User: What surface does this nanobody cover on its target, an S26 family signal peptidase from the Terrabacteria group?

Target: MTDRIENVLASEGLFVNTTAGVSMWPMLRDRRDVIVIRPLRDGERLKIGDVPLYRDGDRYVLHRVVGVHDGWYAIRGDNCLPTERVPNDRILGVLCEFHRGARRVNVESRGYRMYWRFWLAVWPVRKLWKLVHGGLLGLRP

Starting nanobody: QVQLQESGGGLVQPGGSLRLSCAASGTIISRTYMGWYRQAPGKERELVASIFNDGRTFYAESVEGRFTISRDNVKNTLYLQMNSLKPEDTAMYYCRDIKHDSWGQGTQVTVSS

Modelled complex:
């Protein structure tokens, strides 16, 4: 990555790339889908369900807000166990559109909203399933 | 203001080929994210192929190996070469500048025997 994503967002107002990894599965697949990231508007606060881009050391992370707190967000990948505490000032931008294969999805659509509300609602079941299967096999995180 | 004009659609038999063009003005296509989309009657508009500002390309699985997206930076024109066309490829095809969320008017492609 020759340019930092922060600089692309500042100069171009948008960042578009293919996906990498499986942390947002089933919404996003490794190398098969496209993400569109916009900068935050002045004074914009993220809501539960939003998918910010933030920096974690040398890495850029695109995960979902699962909790909103004073000064920070609880953020978790759709396919991950850990919940991260991310300060407001580490947020670089937010997902506004994605393509799952050929299907274009605007994050304001009703169908998308139903998906992530359902996905978060079943988190206790997903957590238990991952602990049972991940604990037996996933001593490799 | 970004203006996009598609051309090159038409009627073709299965197995045939077409080349779509998208002439752009008000934007420099080599500095933006361009894409071809299509919409069949009664269906949602879907991504067919895209080309990133760094030249990388992306194709929908249904068209990979048959369609090729390209651009001519001198003419500021986006292309879609469509080979081995199938009836399922029948749709209105649209050019889009993703960065500016700008769409052309579309060109009809019809594949029938």
């Amino acid at each position: 990555m020759t340019d930092r994503i922060e600089n692309v967002l500042a100069s171009e107002g948008l960042f578009v790339n293919t996906t990498a990894g499986v942390s947002m599965w089933p919404m996003l697949r490794d190398r098969r889908d496209v993400i569109v990231i916009r900068p935050l508007r002045d004074g914009e606060r993220l809501k539960i369900g939003d998918v910010p881009l933030y920096r974690d050391g040398d890495r850029y992370v695109l995960h979902r807000v699962v909790g909103v707190h004073d000064g920070w967000y609880a953020i978790r990948g759709d396919n991950c166990l850990p919940t991260e505490r991310v300060p407001n000032d580490r947020i670089l931008g937010v997902l506004c559109e994605f393509h799952r294969g050929a299907r274009r999805v605007n994050v304001e659509s009703r169908g998308y909203r139903m998906y992530w509300r359902f996905w978060l609602a079943v988190w206790p079941v997903r957590k238990l399933w991952k602990l049972v299967h991940g604990g037996l096999l996933g001593l490799r995180p | 203001q970004v203006q996009l004009q598609e051309s090159g659609g038409g009627l073709v038999q299965p197995g045939g080929s077409l080349r779509l063009s998208c002439a752009a003005s008000g934007t420099i296509i080599s500095r933006t994210y361009m894409g071809w989309y299509r919409q069949a009657p009664g269906k949602e508009r879907e991504l067919v192929a895209s080309i990133f500002n760094d030249g990388r390309t992306f194709y929908a699985e249904s068209v990979e190996g048959r369609f090729t997206i390209s651009r001519d930076n001198v003419k500021n024109t986006l292309y879609l070469q469509m080979n081995s066309l199938k009836p399922e490829d029948t749709a209105m095809y649209y050019c889009r500048d993703i960065k500016h969320d700008s769409w052309g008017q579309g060109t009809q492609v019809t594949v029938s025997s």

Advisor: It covers strands bearing target Val16, Asn17, Val34 and His99, along with nearby loops and part of a helix. Numbering is sequential along each chain, not by an antibody scheme. All structures and binding effects here are computed, not measured.

User: Binder Lys99, in CDR3, rests against target Glu12. Which direction does binding move with p.Lys99Ser?

Advisor: Nowhere; predicted binding stays flat, and the starting design remains the baseline, the best so far. Ser99 makes a backbone-to-backbone hydrogen bond with target Leu14, perhaps offsetting the lost Glu12 contact. Binder Phe58 also leaves target Arg32.

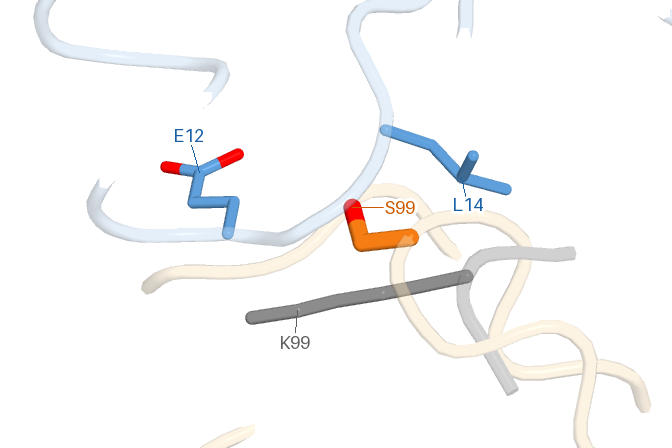
p.Lys99Ser, with the old side chain gray, the new one orange, and target Glu12 and Leu14 blue. Each close-up shows one of several predicted models, with close polar atoms joined by dashes; a bond that most other predictions lack is treated as absent in the text.

User: Binder Arg56, in CDR2, hydrogen-bonds to target Asn17. True or false: p.Arg56Phe would outperform the baseline.

Advisor: False, it is predicted to underperform. No reliable pose emerges, possibly because a phenyl ring cannot supply that hydrogen bond.

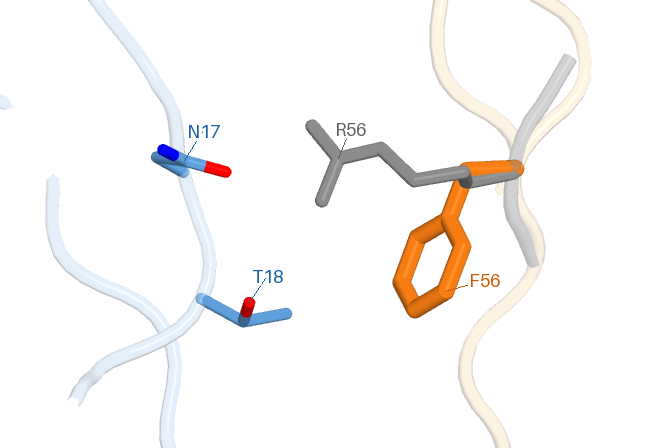
p.Arg56Phe laid onto the earlier pose, beside target Asn17 and Thr18.

User: True or false: p.Arg56Thr, replacing that same partner of target Asn17, weakens binding.

Advisor: True, predicted binding weakens, and the binder's placement is uncertain. Threonine can hydrogen-bond but is probably too short to reach.

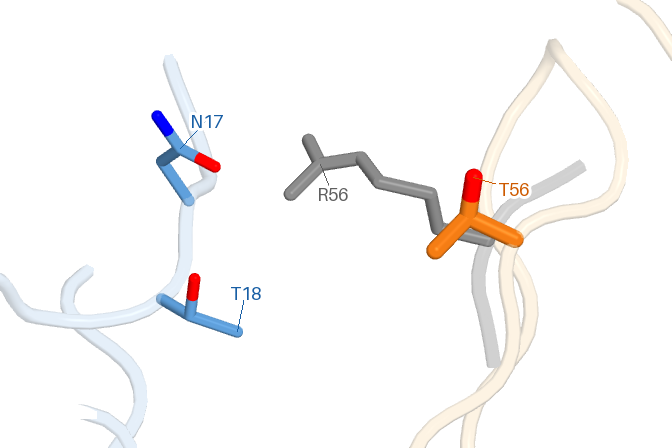
p.Arg56Thr laid onto the earlier pose, beside target Asn17 and Thr18.

User: Binder Asn53, in CDR2, grazes target Glu12. In your opinion, does p.Asn53His push affinity up or down?

Advisor: Neither, the predictions suggest, so the baseline stands. His53 only brushes target Val8 and Glu12, apparently too lightly to matter.

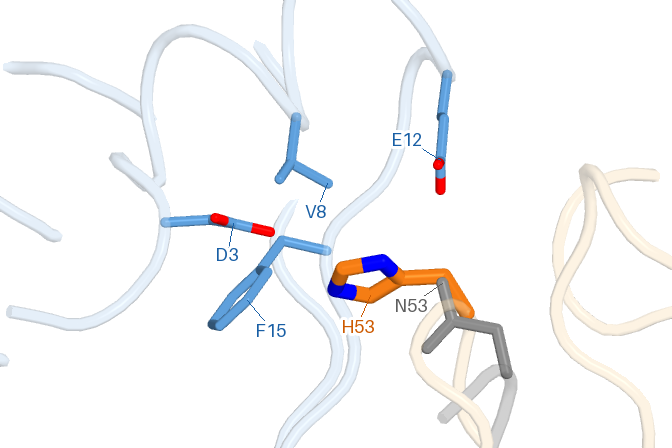
p.Asn53His with target Asp3, Val8, Glu12 and Phe15.

User: Binder Phe58, in CDR2, lies against target Arg32 and Val34. Which way does binding move with p.Phe58Val?

Advisor: It stays level in the model, and Phe58 is retained. Valine keeps only the Val34 contact, which may be enough in this design.

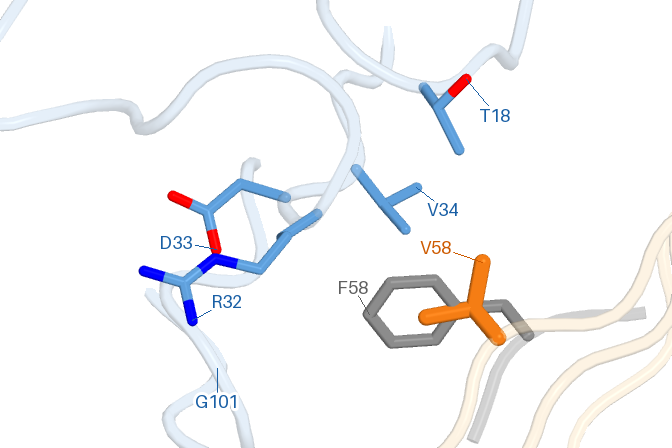
p.Phe58Val with target Thr18, Arg32, Asp33 and Val34.

User: Binder Ile28 in CDR1 and His100 in CDR3 have no consistent target contact. True or false: p.Ile28Thr with p.His100Tyr would beat the baseline.

Advisor: True, the pair is predicted to bind better and becomes the baseline. Neither new residue steadily touches the target, although binder Lys99 now meets target Leu14. The contacts do not clearly explain the gain, and neither substitution can be credited alone.

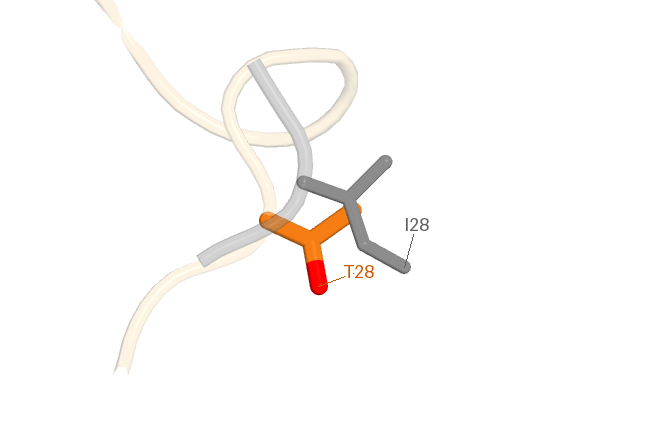
p.Ile28Thr, with no target residue near enough to draw.

User: True or false: p.Arg56Gly, removing the side chain bonded to target Asn17, makes a weaker binder.

Advisor: True, it is computed to be weaker, with no dependable pose. As with phenylalanine and threonine, the likely cause is the loss of a long hydrogen-bond donor.

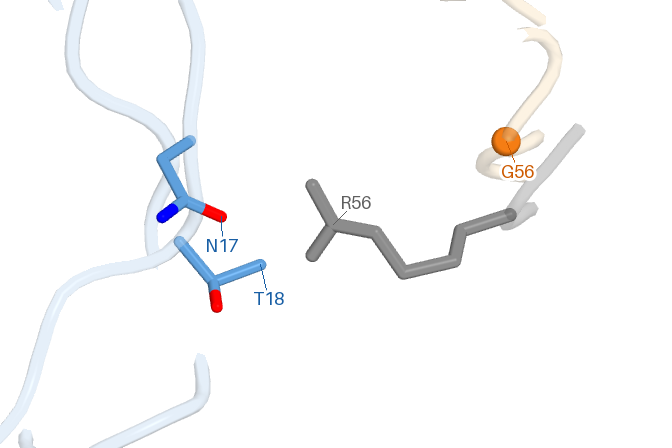
p.Arg56Gly with target Asn17 and Thr18.

User: Binder Asp101, in CDR3, forms a salt bridge with target Arg104. Do you expect p.Asp101Tyr to push affinity up or down?

Advisor: Down, sharply, in the prediction, and the binder cannot be placed with confidence. Tyrosine removes a negative charge that may also ease repulsion between target Arg104 and nearby binder Arg96.

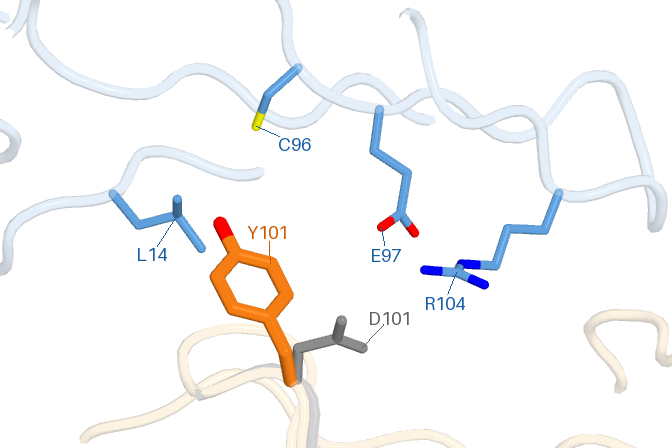
p.Asp101Tyr laid onto the earlier pose, near target Leu14, Glu97 and Arg104.

User: Binder Lys99 now hydrogen-bonds to the backbone of target Glu12 and leans on target Leu14. Where does binding go with p.Lys99Ile?

Advisor: Far downward, as modelled, leaving no trustworthy pose. Serine is tolerated in the starting design, so this position may prefer a polar side chain to a branched, greasy one.

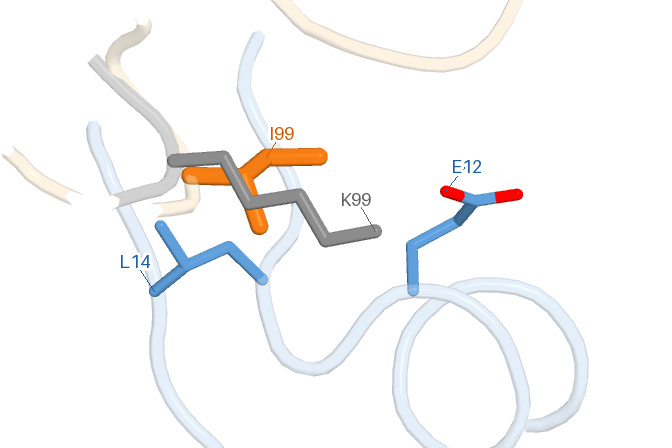
p.Lys99Ile with target Glu12 and Leu14.

User: Binder Ile98, in CDR3, only skims target Leu14, Val16 and Val36. True or false: p.Ile98Tyr would outperform the baseline.

Advisor: True, by a large predicted margin, and it becomes the baseline. Tyr98 settles against target Val16 and Val36, probably covering a hydrophobic patch that isoleucine scarcely reaches. That seems to outweigh losing binder Lys99's contacts and a salt bridge between binder Glu61 and target Arg32.

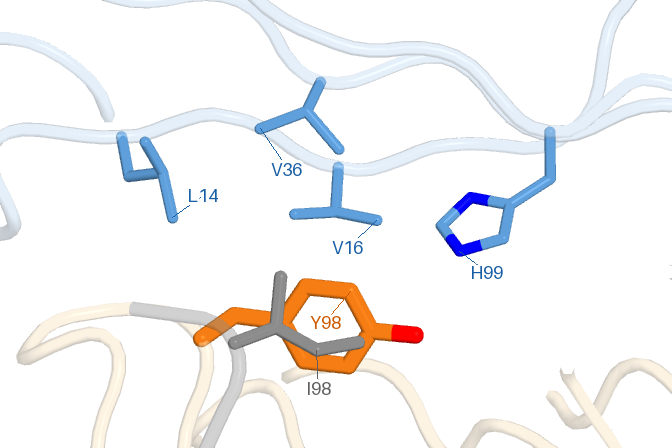
p.Ile98Tyr with target Leu14, Val16, Val36 and His99.

User: In binder CDR2, Asp54 has no stable contact, while Phe58 now covers target Thr18, Arg32, Asp33 and Val34. True or false: p.Asp54Leu with p.Phe58Asp weakens binding.

Advisor: True, predicted binding is much weaker. The pose shifts, with Leu54 grazing target Asp3 and Asp58 touching and hydrogen-bonding to target Thr18. New contacts form elsewhere, but binder Tyr37 loses target His99 and binder Tyr33 loses target Phe15. A carboxylate may suit the surface around target Asp33 and Val34 poorly, though neither substitution is isolated.

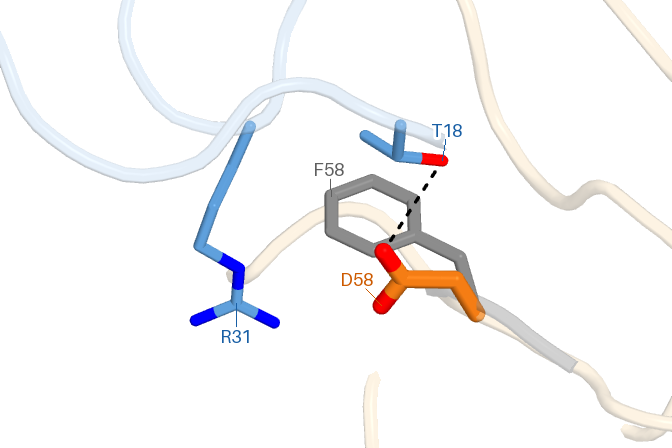
p.Phe58Asp with target Thr18 and Arg31, the old binder laid onto the new pose.

User: Does p.Phe58Ile, replacing the ring over that same patch, push affinity up or down?

Advisor: Down, by prediction. Ile58 holds only target Val34, although binder Tyr33 gains a hydrogen bond to the backbone of target Val16. The ring has broader contacts here than in the starting design, which may explain why isoleucine falls behind while valine ties there.

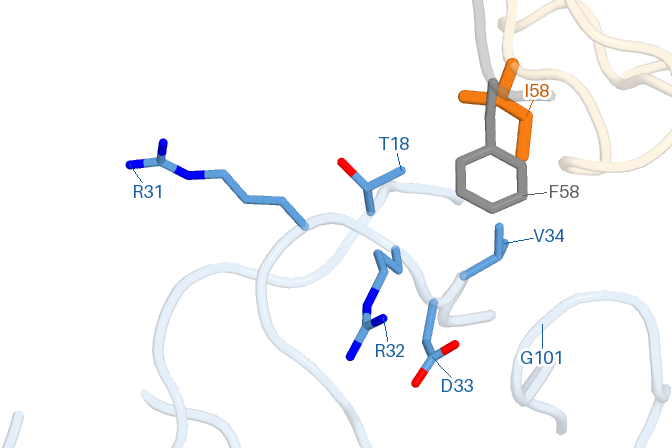
p.Phe58Ile with target Thr18, Arg32, Asp33 and Val34.

User: Binder Tyr33 in CDR1 touches target Phe15 and Val16, and binder Phe52 in CDR2 lies along target Val16, Asn17 and Thr18. Which direction does binding move with p.Tyr33Ile plus p.Phe52Gln?

Advisor: Steeply downward in the model, with no convincing pose. Removing both rings probably strips much of the packing from this strand, but their shares cannot be separated.

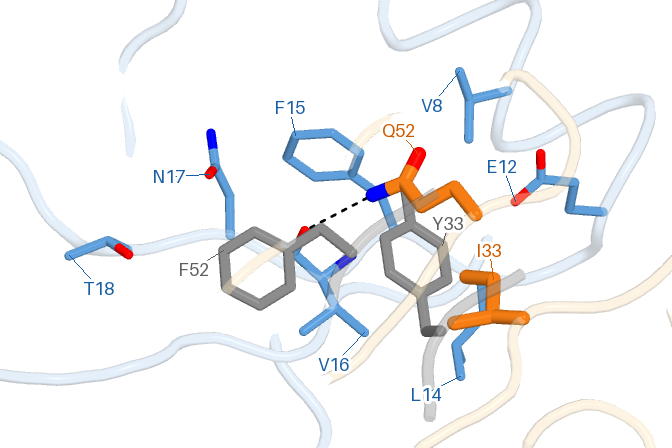
p.Tyr33Ile and p.Phe52Gln with target Phe15, Val16, Asn17 and Thr18.

User: Binder Arg56 bonds to target Asn17, and binder Tyr98 covers target Val16 and Val36. True or false: p.Arg56Lys with p.Tyr98Leu would beat the baseline.

Advisor: False, the variant is expected to underperform. Lys56 hydrogen-bonds to target Asn17 and Thr18, while Leu98 keeps Val16 but loses Val36. Reduced packing is a plausible cause, though lysine may contribute.

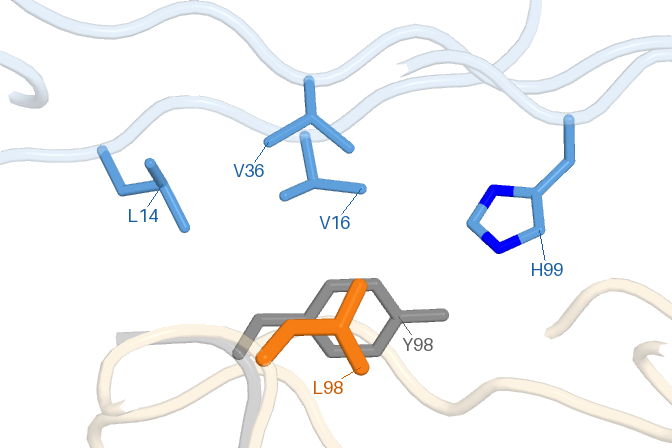
p.Tyr98Leu with target Leu14, Val16, Val36 and His99.

User: True or false: p.Phe52Val alone, replacing the ring along target Val16 to Thr18, weakens binding.

Advisor: True, computed binding is far weaker, and the pose is unresolved. Valine is hydrophobic too, so the ring's breadth probably matters.

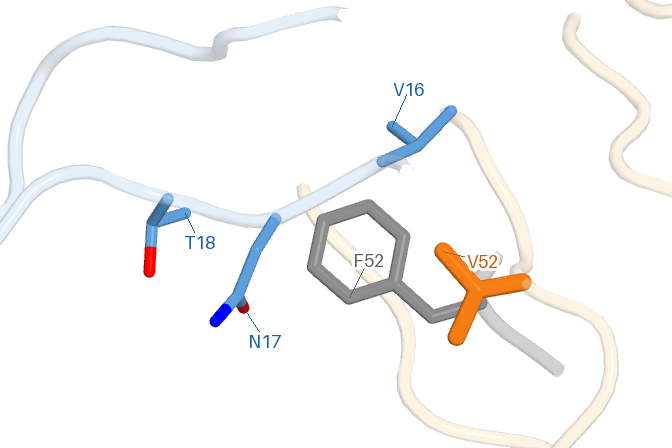
p.Phe52Val with target Val16, Asn17 and Thr18.

User: Binder Tyr33 sits on target Phe15 and Val16. What is your view of p.Tyr33Trp: affinity up or down?

Advisor: Up, according to the prediction, making this the baseline. Trp33 keeps both contacts, extends to target Val8, Glu12 and Leu14, and hydrogen-bonds to the backbone of target Val16. The larger ring appears to help by spanning strand and helix.

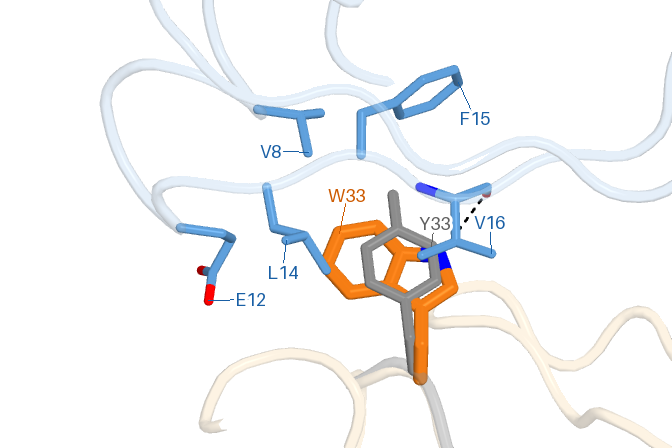
p.Tyr33Trp with target Val8, Glu12, Leu14, Phe15 and Val16.

User: Binder Arg56 still meets target Asn17, and binder Tyr98 meets target Val16 and Val36. Which way does binding move with p.Arg56His plus p.Tyr98Arg?

Advisor: Far downward, as predicted, without a credible pose. Histidine may fall short of Asn17, and arginine brings charge to a hydrophobic patch; either or both could be responsible.

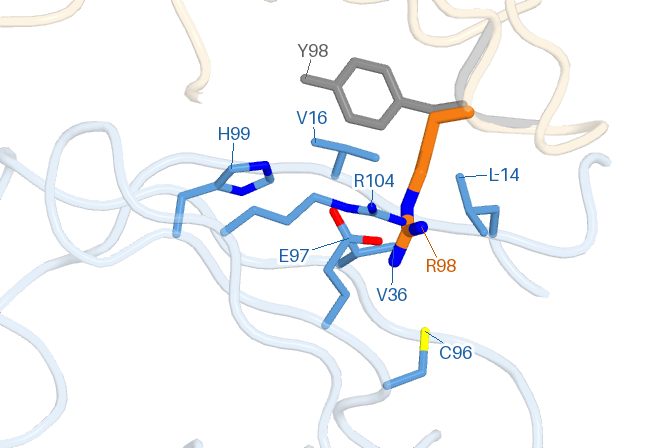
p.Tyr98Arg laid onto the earlier pose, near target Val16, Val36, Glu97 and Arg104.

User: True or false: p.Tyr98Ala, trimming the ring over target Val16 and Val36, would outperform the baseline.

Advisor: False, it is predicted to underperform. Ala98 merely brushes target Leu14. Binder Trp33 trades target Val8, Glu12 and Leu14 for Val34 and His99, and binder Arg31 gains a salt bridge with target Glu12. These changes apparently cannot replace the ring's packing.

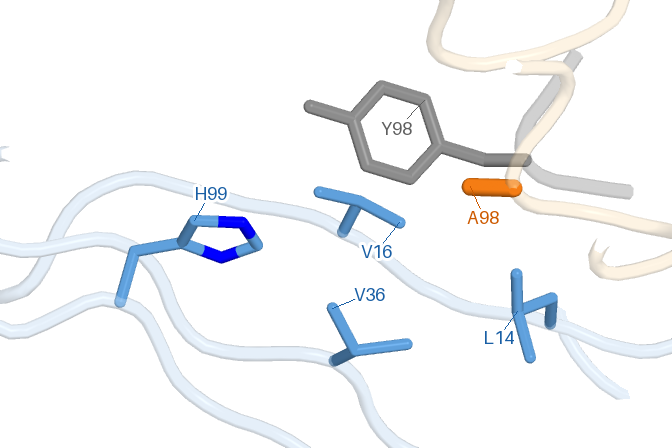
p.Tyr98Ala with target Leu14, Val16, Val36 and His99.

User: Which design is best overall?

Advisor: The one carrying p.Ile28Thr, p.Tyr33Trp, p.Ile98Tyr and p.His100Tyr. It is predicted to bind far better than the start, with a confidently modelled interface.

Its sequence: QVQLQESGGGLVQPGGSLRLSCAASGTTISRTWMGWYRQAPGKERELVASIFNDGRTFYAESVEGRFTISRDNVKNTLYLQMNSLKPEDTAMYYCRDYKYDSWGQGTQVTVSS

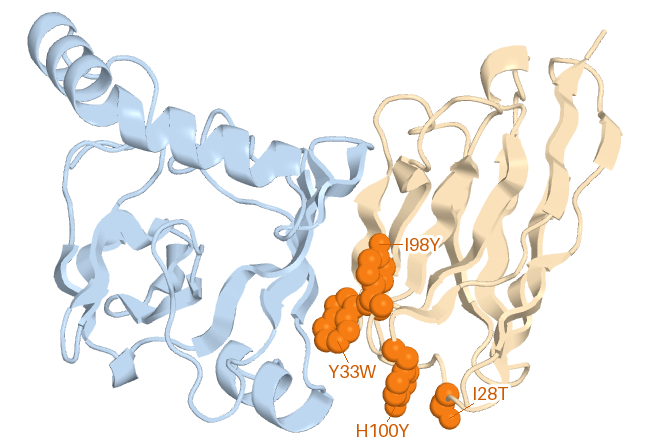
The final complex, with the target pale blue, the binder pale orange and the changed side chains as orange spheres.

User: What does this target want from a binder?

Advisor: The predictions favor large aromatics around target Val16, namely binder Trp33, Phe52 and Tyr98, with binder Phe58 over target Val34. They also favor a long hydrogen-bond donor at binder position 56, a polar residue at 99 and aspartate at 101. Binder Tyr37, Glu46 and Leu47 hold the region of target His99 and Ala102, and binder Arg96 pairs with target Glu97, though no variant tests these positions.

On the binder, the predictions argue against shrinking the rings at 52 and 98, losing polar reach at 56, or placing isoleucine at 58 or 99 or tyrosine at 101. Charge at 58 or 98 also looks unfavorable, but that evidence comes only from paired substitutions.